# Antibody Fv substitutions at an interface with bacterial acylphosphatase

The target was a bacterial acylphosphatase, a small enzyme that hydrolyses acyl phosphates. The site comprised a helical face, adjoining loops and a pair of strand arginines. All structures were computed, and changes in binding were judged from those predictions rather than measured at the bench.

Target sequence: MSSPKSHTSLLLRISGRVQGVGFRYTMRTIANQTGITGWVRNLPDGAVEALIQGDDAALAAMKAWCREGPAFARVDQVQETLRTGEAAHESFAIRG

Starting Fv: VH: QVQLLESGAELARPGASVKLSCKASGYTFTSYAIQWVRQRPGQGLEWIGAIYPGDSDTRYSQKFKGKATLTADTSSSTASMQLSSLASEDSAVYYCARELGTLDYWGQGTSVTVSS VL: DIQMTQSPSSLSASLGGKVTITCKANQDTYGLVAWYQHKPGKGPRLLIYYANRLHSGISSRFSGSGSGRDYSFSISNLEPEDAATYYCLQTLKLPITFGGGTKLEIK

Numbering is sequential along each chain. Antibody residues are labelled heavy or light, and unlabelled residues belong to the target. Each trial was built on, and compared with, the best design so far, called the template.

## The light-chain loops and CDR-H2

Trial 1 combined light R53Q and light L92N. The CDR-L2 arginine had sat near the like-charged R28, while the CDR-L3 leucine had grazed W65, G69 and A71. The pair ranked better and became the template. Light Q53 had no steady contact, light N92 also brushed P70, and light L94 gained packing on F72. A polar side chain may have suited light position 92, but the substitutions were not separated.

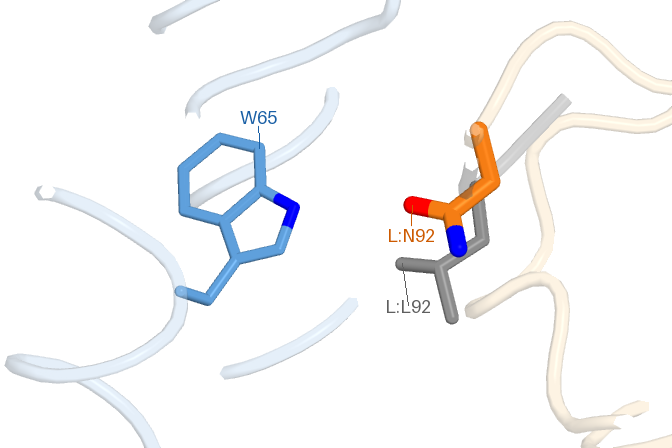
Light L92N beside target W65, with the old side chain gray, the new one orange and target residues blue. Only one of the repeated predictions is pictured each time, with dashes for its possible hydrogen bonds; the text follows the consensus of the predictions, so the two can differ.

In trial 2, heavy Y52S, light G31L and light L94I were made together. The tyrosine had packed on R17, the glycine had skimmed T29 and Q33, and the leucine had rested on A71 and F72. This variant came out behind in the prediction. Heavy S52 scarcely reached R17, light L31 had no steady contact, and light I94 kept the leucine's partners. Losing the aromatic ring beside R17 was one plausible cost.

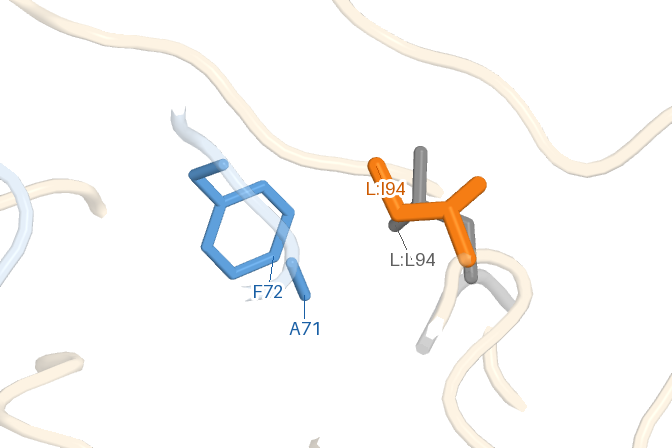
Light L94I with target A71 and F72.

Trial 3 paired heavy Y52Q, again at the residue against R17, with light T91M, where the backbone had been hydrogen-bonded to that of A71. It ranked worse. Heavy Q52 still packed on R17, and light M91 met F72 but lacked the backbone bond. Either that loss or the missing tyrosine ring could have been responsible.

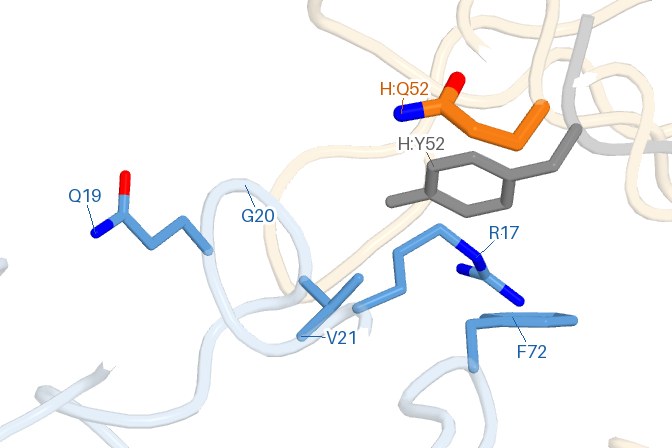
Heavy Y52Q among target R17, Q19, G20, V21 and F72.

Light T29V, in trial 4, replaced a CDR-L1 residue with no steady target contact. The ranking was essentially unchanged and the template was kept. The similarly sized valine also stayed clear of the target, which probably explained the indifference.

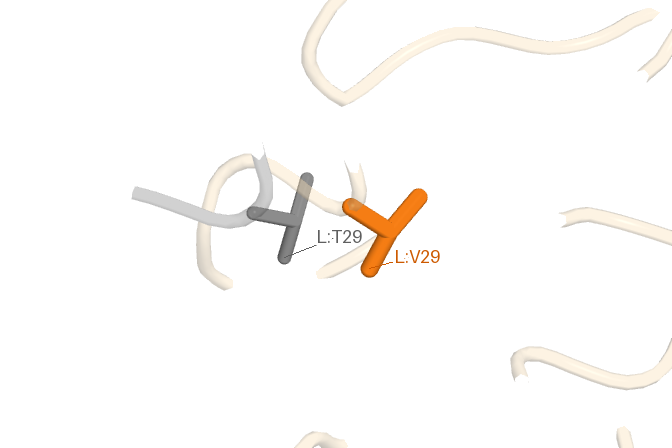
Light T29V, with no target residue near enough to draw.

Trial 5 introduced light L94M where leucine had packed on A71 and F72. The design came out ahead in the prediction and was carried forward. Methionine touched the same residues, so the contacts did not explain the gain, although its flexible, unbranched chain may have fitted this nonpolar patch more easily.

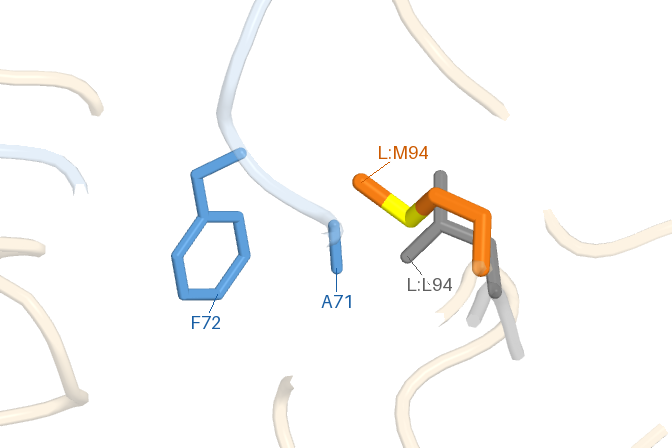
Light L94M against target A71 and F72.

## The strand arginines and the helical face

Trial 6 tested heavy R59I. This CDR-H2 arginine had lain near the like-charged R17 and hydrogen-bonded to the backbone of A71 and A73. The variant ranked about level and was not adopted. Isoleucine only grazed R17, so relief of repulsion may have offset the lost bonds.

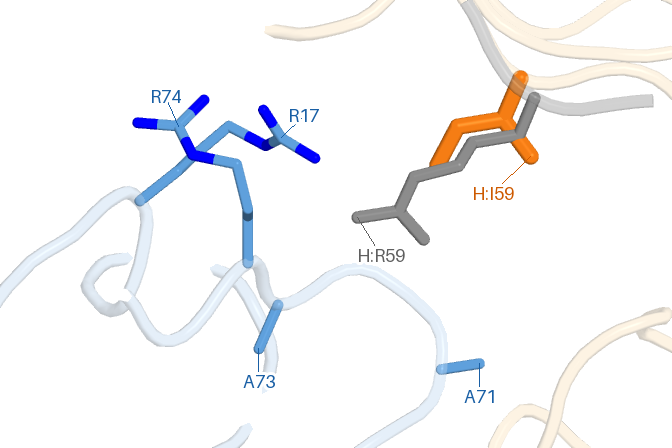
Heavy R59I near target R17, A71, A73 and R74.

In trial 7, light Y30A removed a CDR-L1 ring that had packed on T26, T29, I30 and Q33, at a position whose backbone was hydrogen-bonded to T29. The substitution ranked worse. Alanine made only glancing contact with T26 and T29, suggesting that the broad tyrosine was needed to cover the helix.

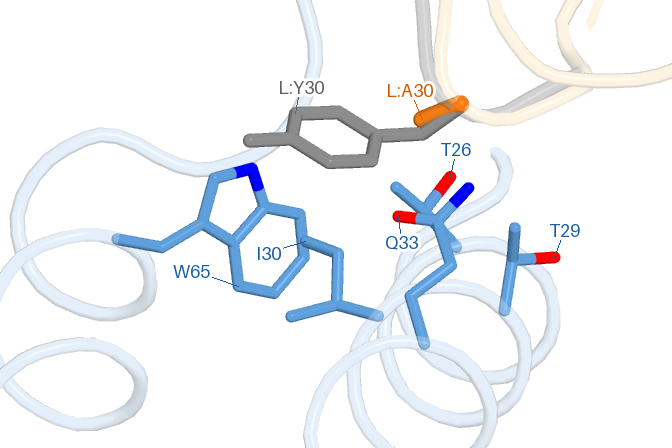
Light Y30A with target T26, T29, I30, Q33 and W65.

Trial 8 brought together heavy D55K, light D28N and light G31Y. Heavy D55 had formed salt bridges with R17 and R74, light D28 had hydrogen-bonded to Q33, and light G31 had brushed Y25. The combination came out far behind in the prediction, and the complex could not be modelled with confidence. A lysine facing the arginines probably introduced repulsion, though a bulky ring in place of glycine could also have interfered.

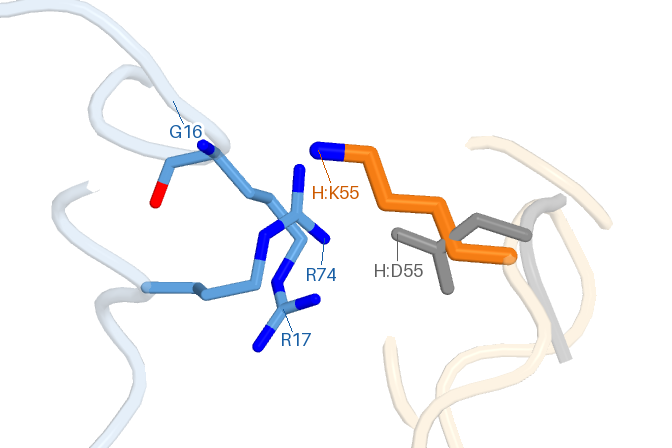
Heavy D55K overlaid on the template's pose, with target G16, R17 and R74.

Heavy Y52Q and light Y30K made up trial 9. The heavy-chain tyrosine had packed on R17 and hydrogen-bonded to the F72 backbone, while the light-chain one had covered the helix. Together they ranked far worse. Heavy Q52 kept the packing but not the bond. Light K30 retained T26, I30 and the backbone bond to T29, yet no longer packed on T29 or Q33. Neither flexible replacement seemed to reproduce a ring's fit, but their separate costs were unknown.

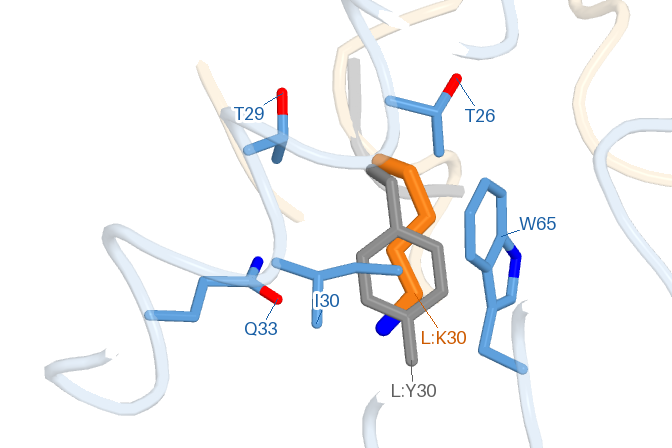
Light Y30K with target T26, T29, I30, Q33 and W65.

## The F72 loop and the rim of the site

Trial 10 combined heavy S56G, heavy L103I and light Q53R, all at residues without steady target contact. The design ranked better and became the template. Heavy I103 in CDR-H3 now packed on F72, heavy G56 remained out of contact, and light R53 was again near R28. Light Y50 gained a hydrogen bond to the G22 backbone, while heavy Q35 and light M94 lost their packing on F72. Repacking around that ring may have helped, though no substitution was isolated. The like charge near R28 was evidently tolerated.

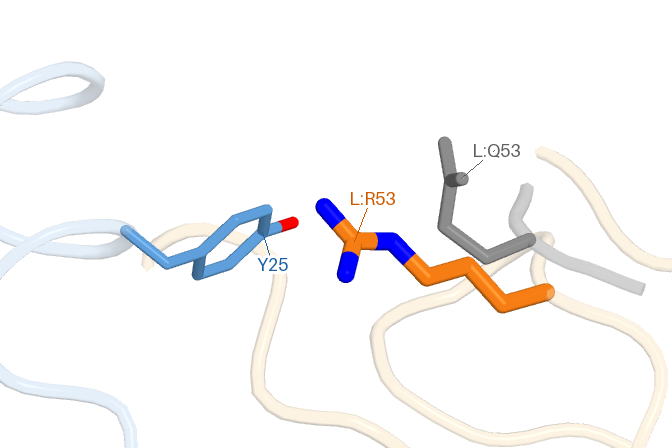
Light Q53R near target Y25.

Trial 11 made light N92H, where asparagine had hydrogen-bonded to W65 and, backbone to backbone, to A71. It came out behind in the prediction. Histidine kept the backbone bond but lost the one to W65, and light M94 regained F72. The larger ring was probably less well placed to accept a bond from the tryptophan.

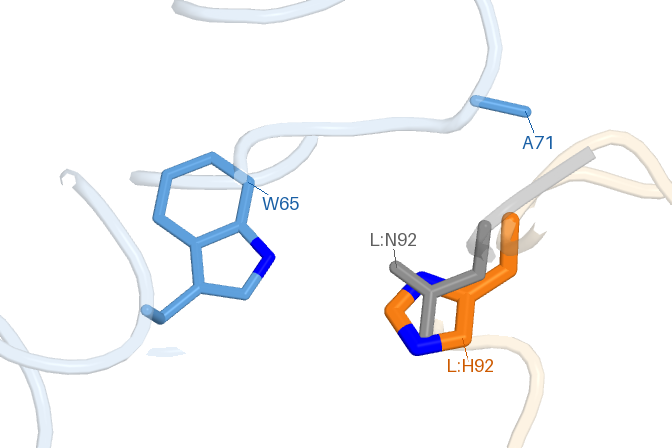
Light N92H with target W65 and A71.

In trial 12, heavy Y52R, heavy R59K and light Y50F were introduced together. Heavy Y52 had packed on R17, and heavy R59 had sat near R17 while bonding to the A73 backbone. Light Y50 had packed on Y25 and bonded to the G22 backbone. The variant ranked far worse and gave no reliable binding pose. Added positive charge beside R17 and removal of the light-chain hydroxyl were both possible causes.

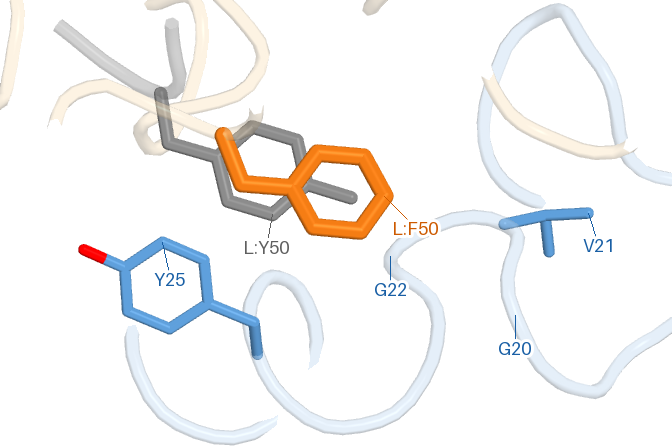
Light Y50F with target G20, V21, G22 and Y25.

Light K93W, in trial 13, changed a CDR-L3 residue that had only skimmed A71. It fell far behind in the prediction. Tryptophan touched A71 just as lightly, leaving the drop unexplained by the contacts. Its bulk may have disturbed the loop.

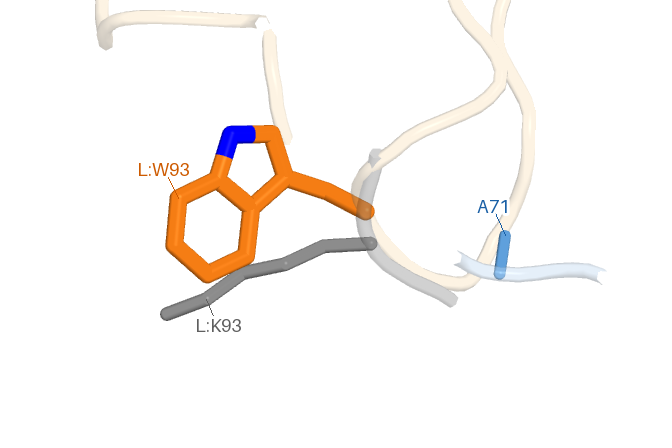
Light K93W beside target A71.

Trial 14 paired heavy L100N, at a residue grazing G20, with light I96V, at one packed on F72. The ranking hardly moved and the template stayed. Both new residues kept those contacts, heavy Q35 and light M94 regained F72, and light Y30 regained its backbone bond to T29. Neighbouring side chains may have compensated for the smaller valine.

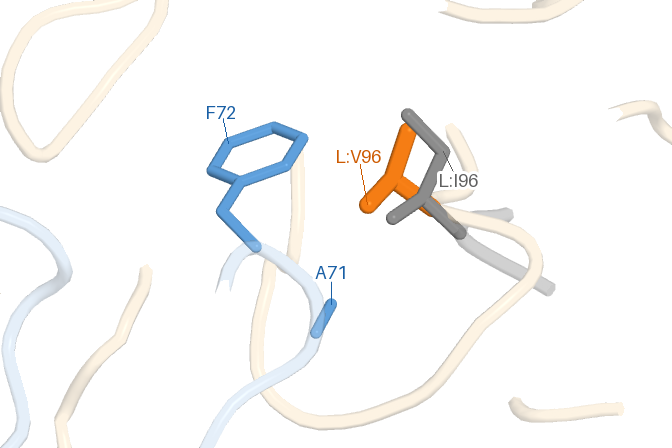
Light I96V with target A71 and F72.

Trial 15 used heavy L100D, light N92D and light I96V, at positions that had respectively grazed G20, bonded to W65 and A71, and packed on F72. It came out level and was not retained. All these contacts persisted, and heavy Q35 and light M94 again reached F72. Aspartate, shaped much like asparagine, apparently served as an equivalent acceptor for W65.

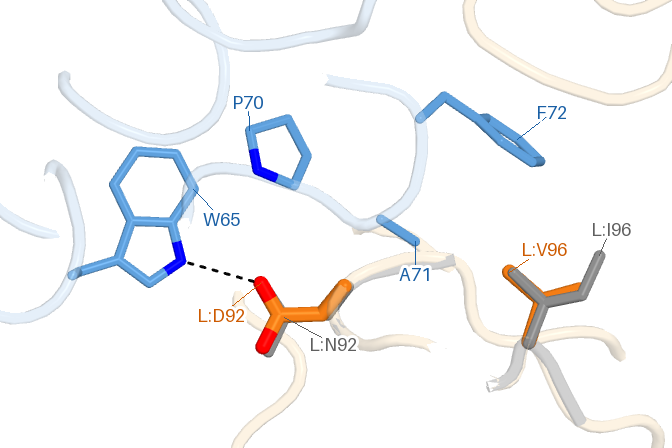
Light N92D and light I96V with target W65, P70, A71 and F72.

In trial 16, light N92D and light I96V were joined by light M94L. The original residues had bonded to W65 and A71, packed on F72 and packed on A71, respectively. Again the ranking was about the same, leaving the template in place. Each replacement preserved its contacts and heavy Q35 met F72, suggesting that CDR-L3 tolerated this conservative combination.

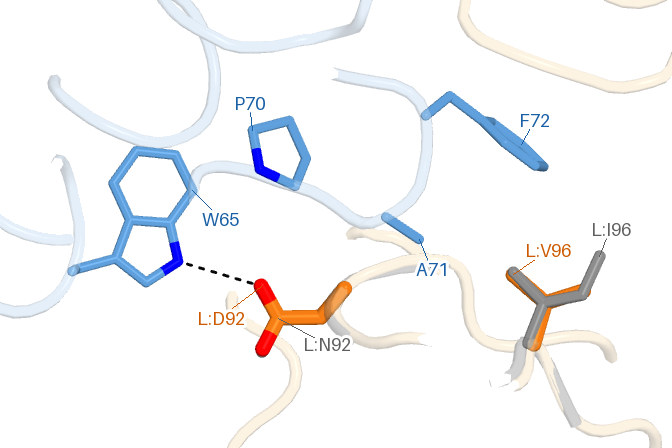
Light N92D and light I96V shown against target W65, P70, A71 and F72.

Trial 17 coupled light N52D, at a CDR-L2 position without steady contact, to light M94L, where methionine had packed on A71. This pair ranked worse. Light D52 stayed out of contact and light L94 still packed on A71, so the contacts offered no explanation. A preference for methionine would agree with trial 5, but the same reversal was tolerated in trial 16, and the aspartate may have contributed.

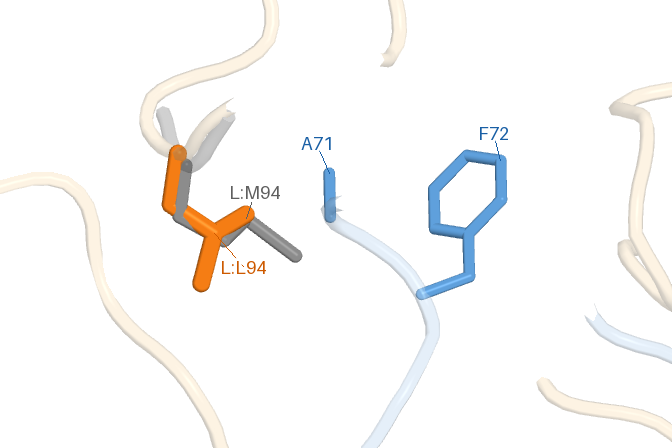
Light M94L with target A71 and F72.

## The resulting complex

The best design came from trial 10. It ranked far better than the start and had a confidently predicted interface. It carried heavy S56G, heavy L103I, light L92N and light L94M, with light R53 restored.

Final Fv: VH: QVQLLESGAELARPGASVKLSCKASGYTFTSYAIQWVRQRPGQGLEWIGAIYPGDGDTRYSQKFKGKATLTADTSSSTASMQLSSLASEDSAVYYCARELGTIDYWGQGTSVTVSS VL: DIQMTQSPSSLSASLGGKVTITCKANQDTYGLVAWYQHKPGKGPRLLIYYANRLHSGISSRFSGSGSGRDYSFSISNLEPEDAATYYCLQTNKMPITFGGGTKLEIK

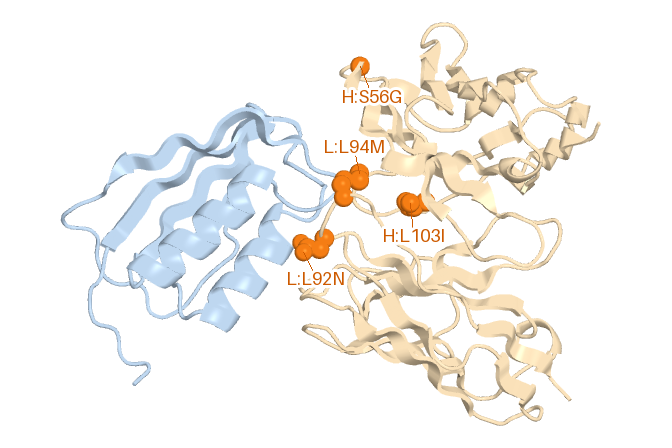
The whole final complex, with the target pale blue, the Fv pale orange and side chains differing from the start as orange spheres.

## What the predictions favored

On the helical face, the predictions favored a broad aromatic side chain at light Y30, with light L32 and light Y50 packed on Y25 nearby. At R17 and R74, the preferred design placed the acidic heavy D55 and heavy D57 alongside the ring of heavy Y52, although these positions were never varied singly.

Around A71 and F72, the predictions favored nonpolar packing from light M94, light I96 and heavy I103, with backbone bonds from light positions 91 and 92. W65 was best matched by a compact acceptor at light position 92, either asparagine or, in the combinations tried, aspartate.

The predictions argued against shrinking light Y30, or placing histidine at light position 92 or tryptophan at light position 93. On the weaker evidence of combined substitutions, they also argued against replacing heavy Y52, enlarging light G31 or adding positive charge opposite R17 and R74.